# A nanobody against a transposase zinc-ribbon protein

The target is a transposase zinc-ribbon domain-containing protein from Bacteroidota, possibly one domain of it.

Target sequence: MKKFRDYYKFFSKEEICIRILKEIKEQQGIICKKCKNKTHYWKNDKKKFECKECNYRTSLKKGTIMENSNLPLQYWLSVIAYLSATGENVSALKLQKELGHKRYEPILRMVKKIRGMPETDIMKQKIVEYLKGMQLQELKNN

Starting nanobody: QVQLQESGGGLVQPGGSLRLSCAASGTISRSIVSGWYRQAPGKERELVASIVLGITTKYAESVEGRFTISRDNVKNTLYLQMNSLKPEDTAMYYCRDVYTDSWGQGTQVTVSS

Backbone model:
């Protein structure tokens, strides 16, 4: 995978994007905002974690750079993956065109948030690991 | 290096079920790509199922719908739930960490009446 379009296609299935975020949240650990309990059920129909003690539900985006965004998960994950895996210095304007998104400002805000992520960011690491794992799975199935 | 130990094999009748476990220990606490392979007498070792980070699964056609791979990342344990077992599933089953290219010792599964 070298071009942004390859990363964009890779995250085209929302179910995969949801599963990646779910794995990230489970690795970080989920603390209930209401009662501080650390054990949760995954409610697949709602795509949320439900506290086992008080039933408070925590969304996948809570506590992430995506929390207040209406942009598709595909946009977020593909841009994170592209910038993290390639190190390319690409403008928000070029990414807007590649994504086919009508408004510039939301894309600029997204790109700025992604560029502000530290190199040790867990989301960056998990996404890169997932890409590497998928490549290995394809190569080693022979 | 990762050390792998399979368990859960045995003798079962056709139509029966078994659950294989693969415990991982060592310096790598999370496996990027893990899989179950099997080798029947006189045959080459073949992929049965693989999983990427507990997210994406892939199955051999011969076992799809009957076998389920899963991973508990907290316990560093890989599972293979085998249902509707057939005599042709008889083999030595191995777990593998593809990233480190590490293999377990194997556990025998025998499906016979």
């Amino acid at each position: 995978m070298k071009k942004f379009r390859d990363y964009y296609k890779f995250f085209s299935k929302e179910e995969i994007c949801i599963r990646i975020l779910k794995e990230i949240k489970e690795q970080q650990g989920i603390i209930c905002k209401k009662c501080k309990n650390k054990t949760h059920y995954w409610k697949n129909d709602k795509k949320k974690f439900e506290c086992k003690e008080c039933n408070y539900r925590t969304s996948l985006k809570k506590g992430t750079i995506m929390e207040n965004s209406n942009l598709p998960l595909q946009y977020w994950l593909s841009v994170i993956a592209y910038l993290s895996a390639t190190g390319e210095n690409v403008s928000a304007l070029k990414l807007q065109k590649e994504l086919g998104h009508k408004r510039y400002e939301p894309i600029l805000r997204m790109v700025k948030k992604i560029r502000g992520m530290p190199e040790t960011d867990i989301m960056k690491q998990k996404i890169v690991e997932y890409l590497k794992g998928m490549q290995l799975q394809e190569l080693k199935n022979n | 290096q990762v050390q792998l130990q399979e368990s859960g094999g045995g003798l079962v009748q056709p139509g029966g079920s078994l659950r294989l476990s693969c415990a991982a220990s060592g310096t790598i606490s999370r496996s990027i790509v893990s899989g179950w392979y099997r080798q029947a007498p006189g045959k080459e070792r073949e992929l049965v199922a693989s999983i990427v980070l507990g997210i994406t699964t892939k199955y051999a056609e011969s076992v799809e719908g009957r076998f389920t791979i899963s991973r508990d990342n907290v316990k560093n344990t890989l599972y293979l739930q085998m249902n509707s077992l057939k005599p042709e599933d008889t083999a030595m089953y191995y777990c593998r960490d593809v990233y480190t290219d590490s293999w377990g010792q194997g556990t025998q599964v025998t499906v016979s009446s």

Structures and binding changes alike are computed predictions, not measurements. Numbering is sequential along each chain: residues cited from 28 to 99 are the binder's, and all others are the target's.

The starting design sits on a helical surface. In CDR1, Arg30 forms a salt bridge with target Glu129 but lies near the like charge of Lys126. In CDR2, Val52, Leu53, Ile55 and Thr56 gather around target Tyr130, while Ser50 hydrogen-bonds to Gln137. CDR3 rests against target Lys132 and Lys140. Each step modifies the parent, the best design so far.

## The loops around target Tyr130 and Glu23

Step 1, I28S+S29Y+T56L, is predicted to weaken binding greatly. Binder Ile28 and Ser29 have no stable contacts to lose, whereas Thr56 hydrogen-bonds to target Tyr130 through a hydroxyl that leucine lacks. The variant cannot be placed reliably, so the cause stays open, and the parent is kept.

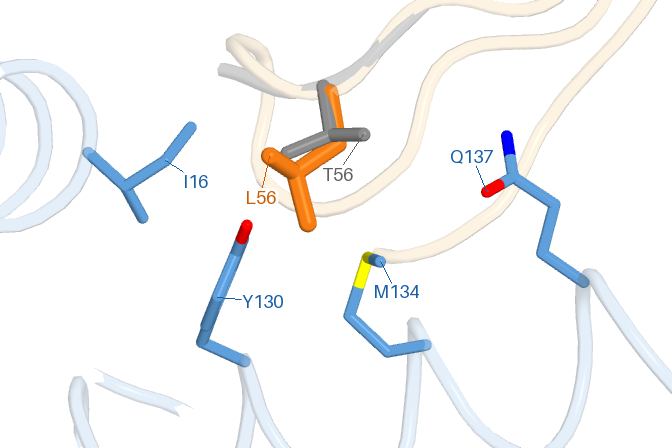
T56L overlaid on the parent's pose near target Tyr130 and Met134, with the old side chain gray, the new one orange and target residues blue. Here and below, any dashes link polar atoms that lie close in one sampled model; the text counts only contacts that most of the models share.

In step 2, V33K+S50Y+Y99W, the modelled interface deteriorates sharply. Binder Val33 lies against target Gly133, Ser50 bonds to Gln137, and Tyr99 leans on Lys132. All three replacements add bulk, so crowding may explain why no dependable pose emerges. The parent stays.

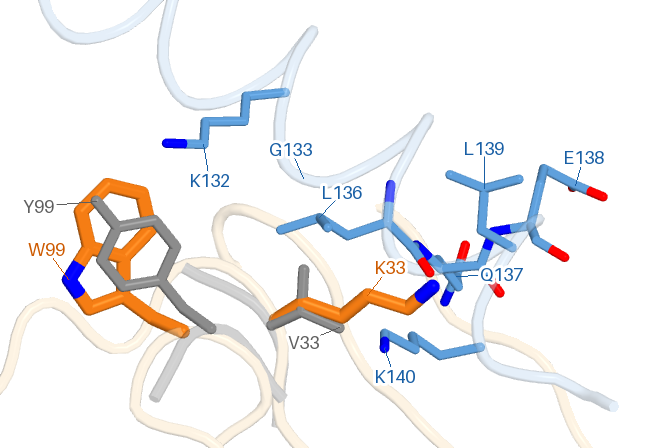
Y99W and V33K overlaid on the parent's pose near target Lys132, Gly133 and Gln137.

Step 3, S29Y+S34G+G54S, is predicted to bind more tightly and becomes the parent. Where binder Gly54 only grazed target Glu23, serine forms backbone and side-chain hydrogen bonds, its hydroxyl suiting the carboxylate. Tyr29 gains a contact with target Gln125, while position 34 still has no lasting one. The pose shifts, and Arg30 loses both its salt bridge and its proximity to Lys126. Any of these changes could contribute.

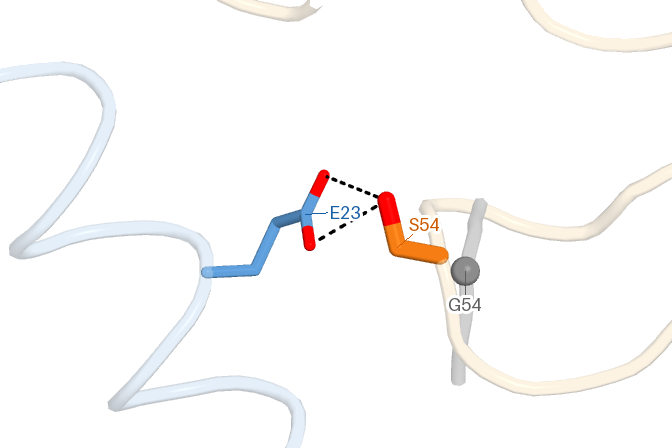
G54S beside target Glu23.

For step 4, Y29Q+L53H+S54K, the predicted effect is strongly negative, and the parent stands. The replacements remove the ring on target Gln125, the leucine against Ile20 and Tyr130, and the hydroxyl bonded to Glu23. Lysine could in principle pair with that glutamate, but the model finds no convincing arrangement.

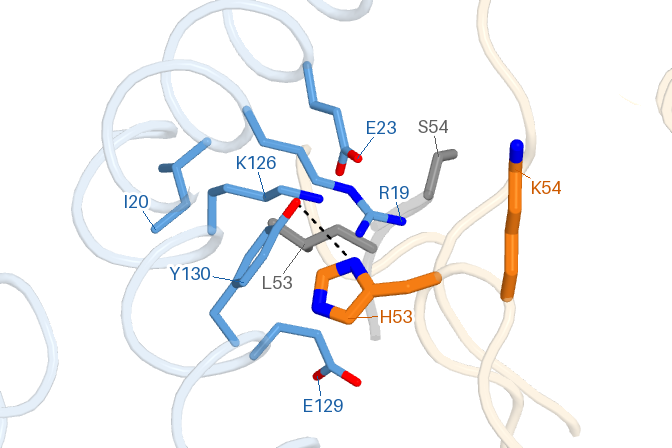
L53H and S54K near target Ile20, Glu23 and Tyr130.

## CDR2 and its neighbours along target Gln137

Step 5, S50G+I55D+Y99F, is predicted to bind far more weakly and is dropped. Binder Ser50 loses the hydroxyl that bonds to target Gln137, and Tyr99, now against Gln125, Val128 and Glu129, loses its own. Aspartate puts a charge where Ile55 covers Ile20 and Tyr130, a plausible cost, though the variant's placement is too uncertain to tell.

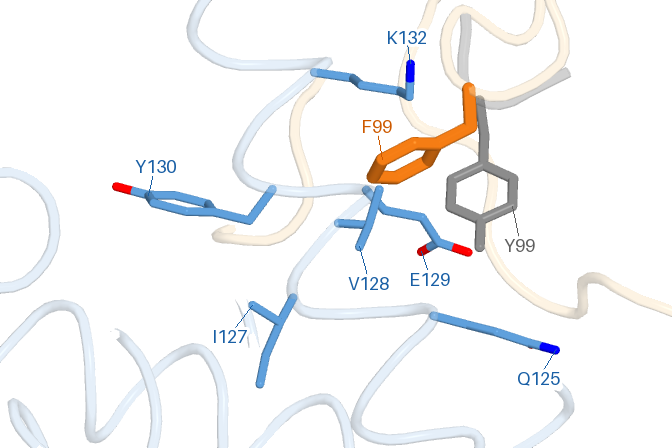
Y99F overlaid on the parent's pose near target Gln125, Val128 and Glu129.

With step 6, S50H+T56I+T57L, the modelled interface deteriorates severely, leaving the parent in place. Binder Ser50 and Thr56 both hydrogen-bond to target Gln137 in this parent, and Thr57 brushes it. No clear pose survives, perhaps because three larger side chains converge on one glutamine.

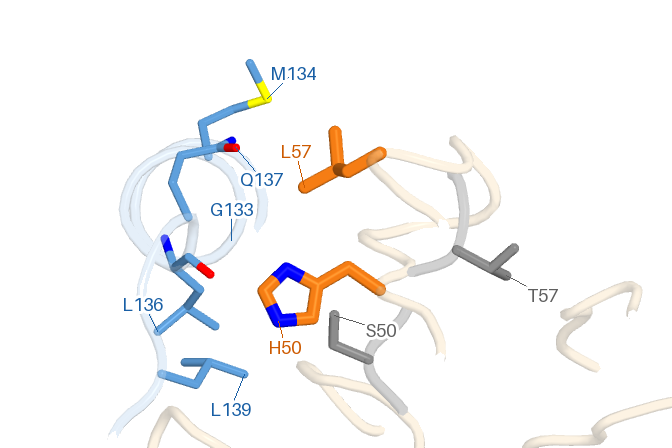
S50H and T57L near target Met134 and Gln137.

Step 7, S31E+T56Y, is predicted to weaken binding substantially and is set aside. Binder Ser31 hydrogen-bonds to target Lys126; glutamate might pair with that lysine, but could also be repelled by nearby Glu129. Tyrosine needs much more room than Thr56 beside Gln137. Without a trustworthy pose, neither effect can be confirmed.

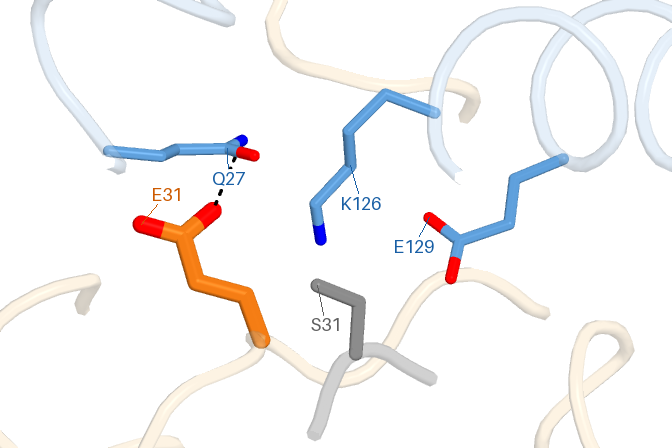
S31E near target Gln27, Lys126 and Glu129.

The predicted effect of step 8, V33H+I55W+T56S, is heavily negative, so the parent remains. Serine keeps the hydroxyl at 56, but rings replace binder Val33, against target Glu129, and Ile55, against Arg19, Ile20 and Tyr130. The binder no longer settles in a defined position, possibly because these sites favor compact side chains.

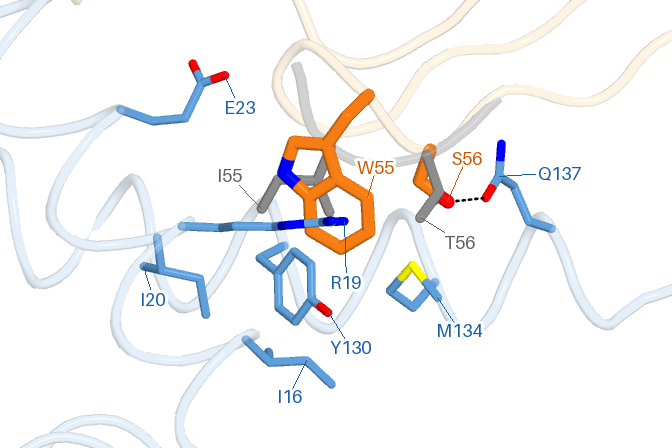
I55W and T56S near target Arg19, Ile20, Tyr130 and Gln137.

In step 9, I28S+R30K+T56L, the modelled interface improves, and the variant becomes the parent. Leu56 gives up threonine's side-chain bond to target Gln137, keeps the backbone bond, and covers Tyr130 and Met134, nonpolar surfaces that suit leucine. As the pose shifts, binder Ile55 also reaches Ile16. Ser28 has no lasting contact, and Lys30 approaches the like charge of Lys126, so neither shows an obvious benefit. I28S and T56L also appear in step 1, which suggests their effect depends on the surrounding sequence.

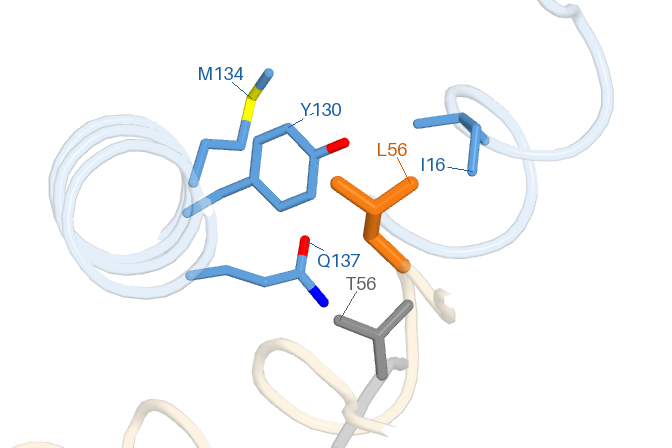
T56L among target Ile16, Tyr130, Met134 and Gln137.

## Contacts from target Arg19 to Lys140

Step 10, S28I+K30R+Y99R, is predicted to bind much more weakly and is discarded. It restores two starting residues in CDR1 and swaps binder Tyr99, now on target Lys132 and Leu136, for arginine. Repulsion from Lys132 is one possible reason the model cannot settle on a complex.

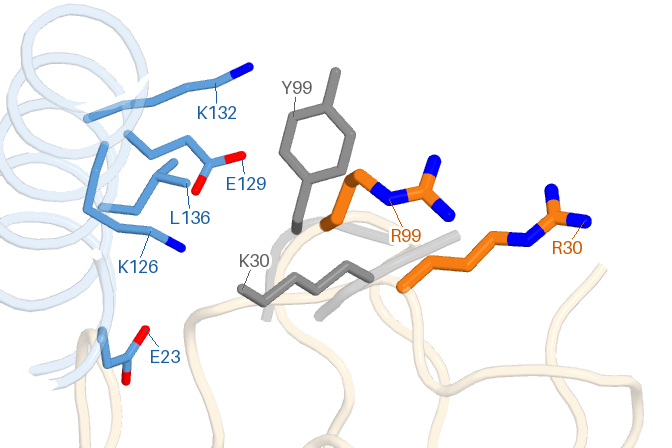
K30R and Y99R overlaid on the parent's pose near target Lys126 and Lys132.

Step 11, K30V+I55R+T57D, has a strongly negative predicted effect, and the parent holds. Valine removes the charge near target Lys126, and aspartate adds one at the fringe of Gln137. Arginine replaces binder Ile55 amid Ile16, Ile20 and Tyr130, next to the positive Arg19. That mismatch is a likely suspect, although no credible pose confirms it.

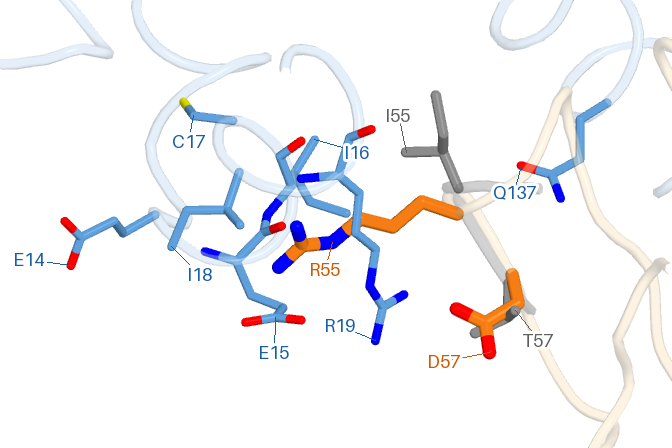
I55R and T57D overlaid on the parent's pose near target Ile16, Arg19 and Gln137.

In step 12, I51F+S54N+T57S, the modelled interface deteriorates markedly, and nothing is carried forward. Binder Ile51 and Thr57 only skim target Gln137, while Ser54 bonds to Glu23. Asparagine may be too long to reproduce those bonds, or phenylalanine may disturb the loop; the unresolved pose cannot distinguish these.

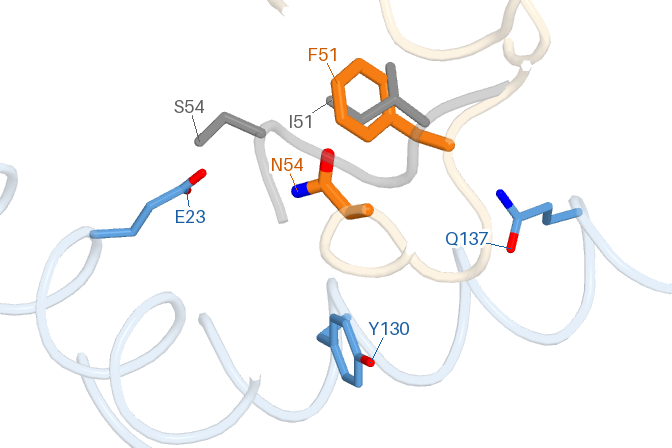
S54N and I51F overlaid on the parent's pose near target Glu23, Tyr130 and Gln137.

Step 13, K58L+Y99F, is predicted to strengthen binding and gives a new parent. Leu58 keeps the contact with target Gln137 and adds Lys140, whose aliphatic stem plausibly suits leucine better than another lysine. Phe99 moves from packing against Lys132 and Leu136 to Gln125 and Glu129, with a backbone bond to Lys132. In the shifted pose, binder Tyr29 meets Gln125 and Lys126 and hydrogen-bonds to Glu129. The replacements cannot be credited separately, and step 5 shows that Y99F alone is no guarantee against a loss from accompanying changes.

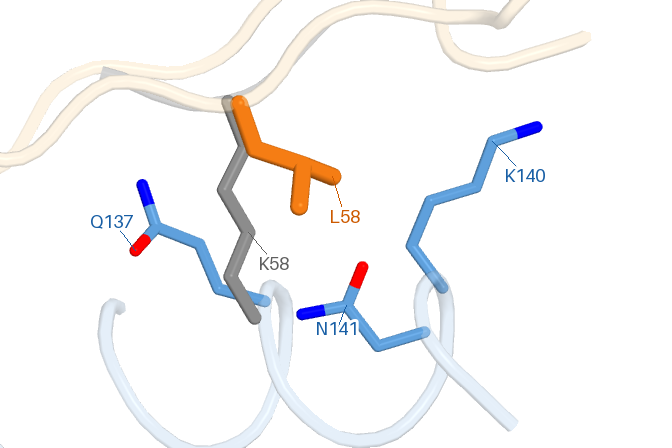
K58L near target Gln137, Lys140 and Asn141, with the old binder overlaid on the new pose.

## CDR1 and CDR3 around target Glu129

Step 14, K30L+I32N, is predicted to weaken binding drastically, so the parent is retained. Binder Lys30 now lies along target Gln27, with backbone bonds to it and Lys126, while Ile32 nestles among Glu23, Lys126, Glu129 and Tyr130. A polar amide may fill that pocket poorly, and the model offers no reliable alternative fit.

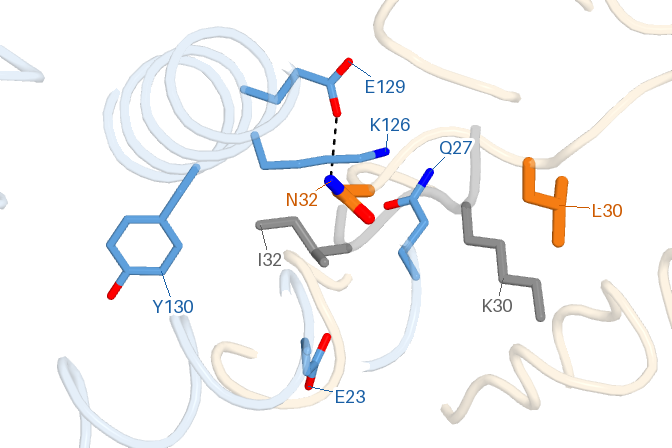
I32N and K30L near target Gln27, Lys126, Glu129 and Tyr130.

Step 15, S28N+S31D+F99Y, is predicted to bind far more weakly and is not kept. Binder Ser28 has a backbone bond to target Gln27, and Ser31 and Phe99 both border Glu129. Tyrosine is present at 99 in earlier parents, so suspicion leans toward aspartate beside that glutamate, though the binder's position is left undetermined.

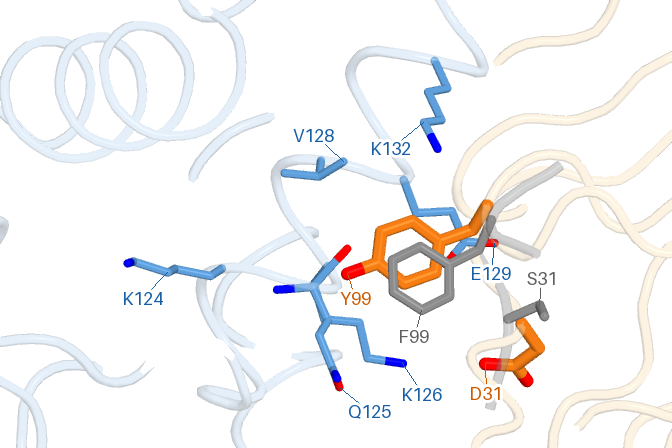
F99Y and S31D overlaid on the parent's pose near target Gln125, Glu129 and Lys132.

With step 16, V33D+R96F, the modelled interface deteriorates steeply, and the parent is unchanged. Binder Val33 presses on target Glu129 and Gly133, whereas Arg96 has only a glancing contact with Leu136. Aspartate would bring two negative charges together, which may be why no well-defined complex appears.

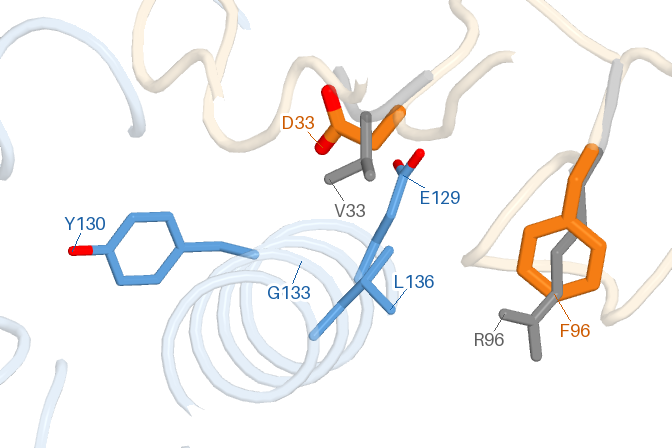
V33D and R96F overlaid on the parent's pose near target Glu129, Gly133 and Leu136.

## What the target wants

The best design comes from step 13. It carries I28S+S29Y+R30K+S34G+G54S+T56L+K58L+Y99F and is predicted to bind far more tightly than the start, with a confidently modelled interface.

Final nanobody: QVQLQESGGGLVQPGGSLRLSCAASGTSYKSIVGGWYRQAPGKERELVASIVLSILTLYAESVEGRFTISRDNVKNTLYLQMNSLKPEDTAMYYCRDVFTDSWGQGTQVTVSS

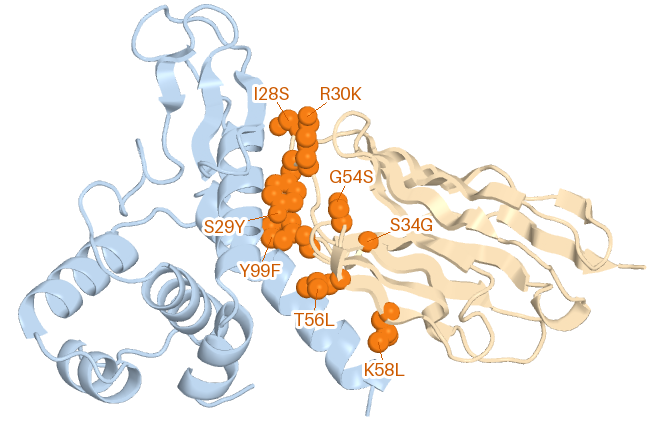
The final complex, with the target pale blue, the binder pale orange and side chains that differ from the start as orange spheres.

The predictions favor an aliphatic core over target Ile16, Ile20, Tyr130 and Met134, supplied by binder Ile32, Val52, Leu53 and Leu56. Beside it, Ile55 rests on Arg19, Val33 on Gly133, and Leu58 on Gln137 and Lys140. Aromatic rings at binder positions 29 and 99 cover target Gln125 and Glu129.

Hydrogen bonds frame this core: binder Ser50 to target Gln137, Asn73 to Glu23, Tyr29 to Glu129, and the CDR1 backbone to Gln27, Lys126 and Glu129. Serine is also the favored choice at 54, although its bonds to Glu23 do not persist in the final pose.

The predictions disfavor variants with charge or rings at 33 or 55, acids at 31, or a replacement for Ser50. Every step combines replacements, so these are patterns to test singly, and a replacement rejected in one combination may still suit another.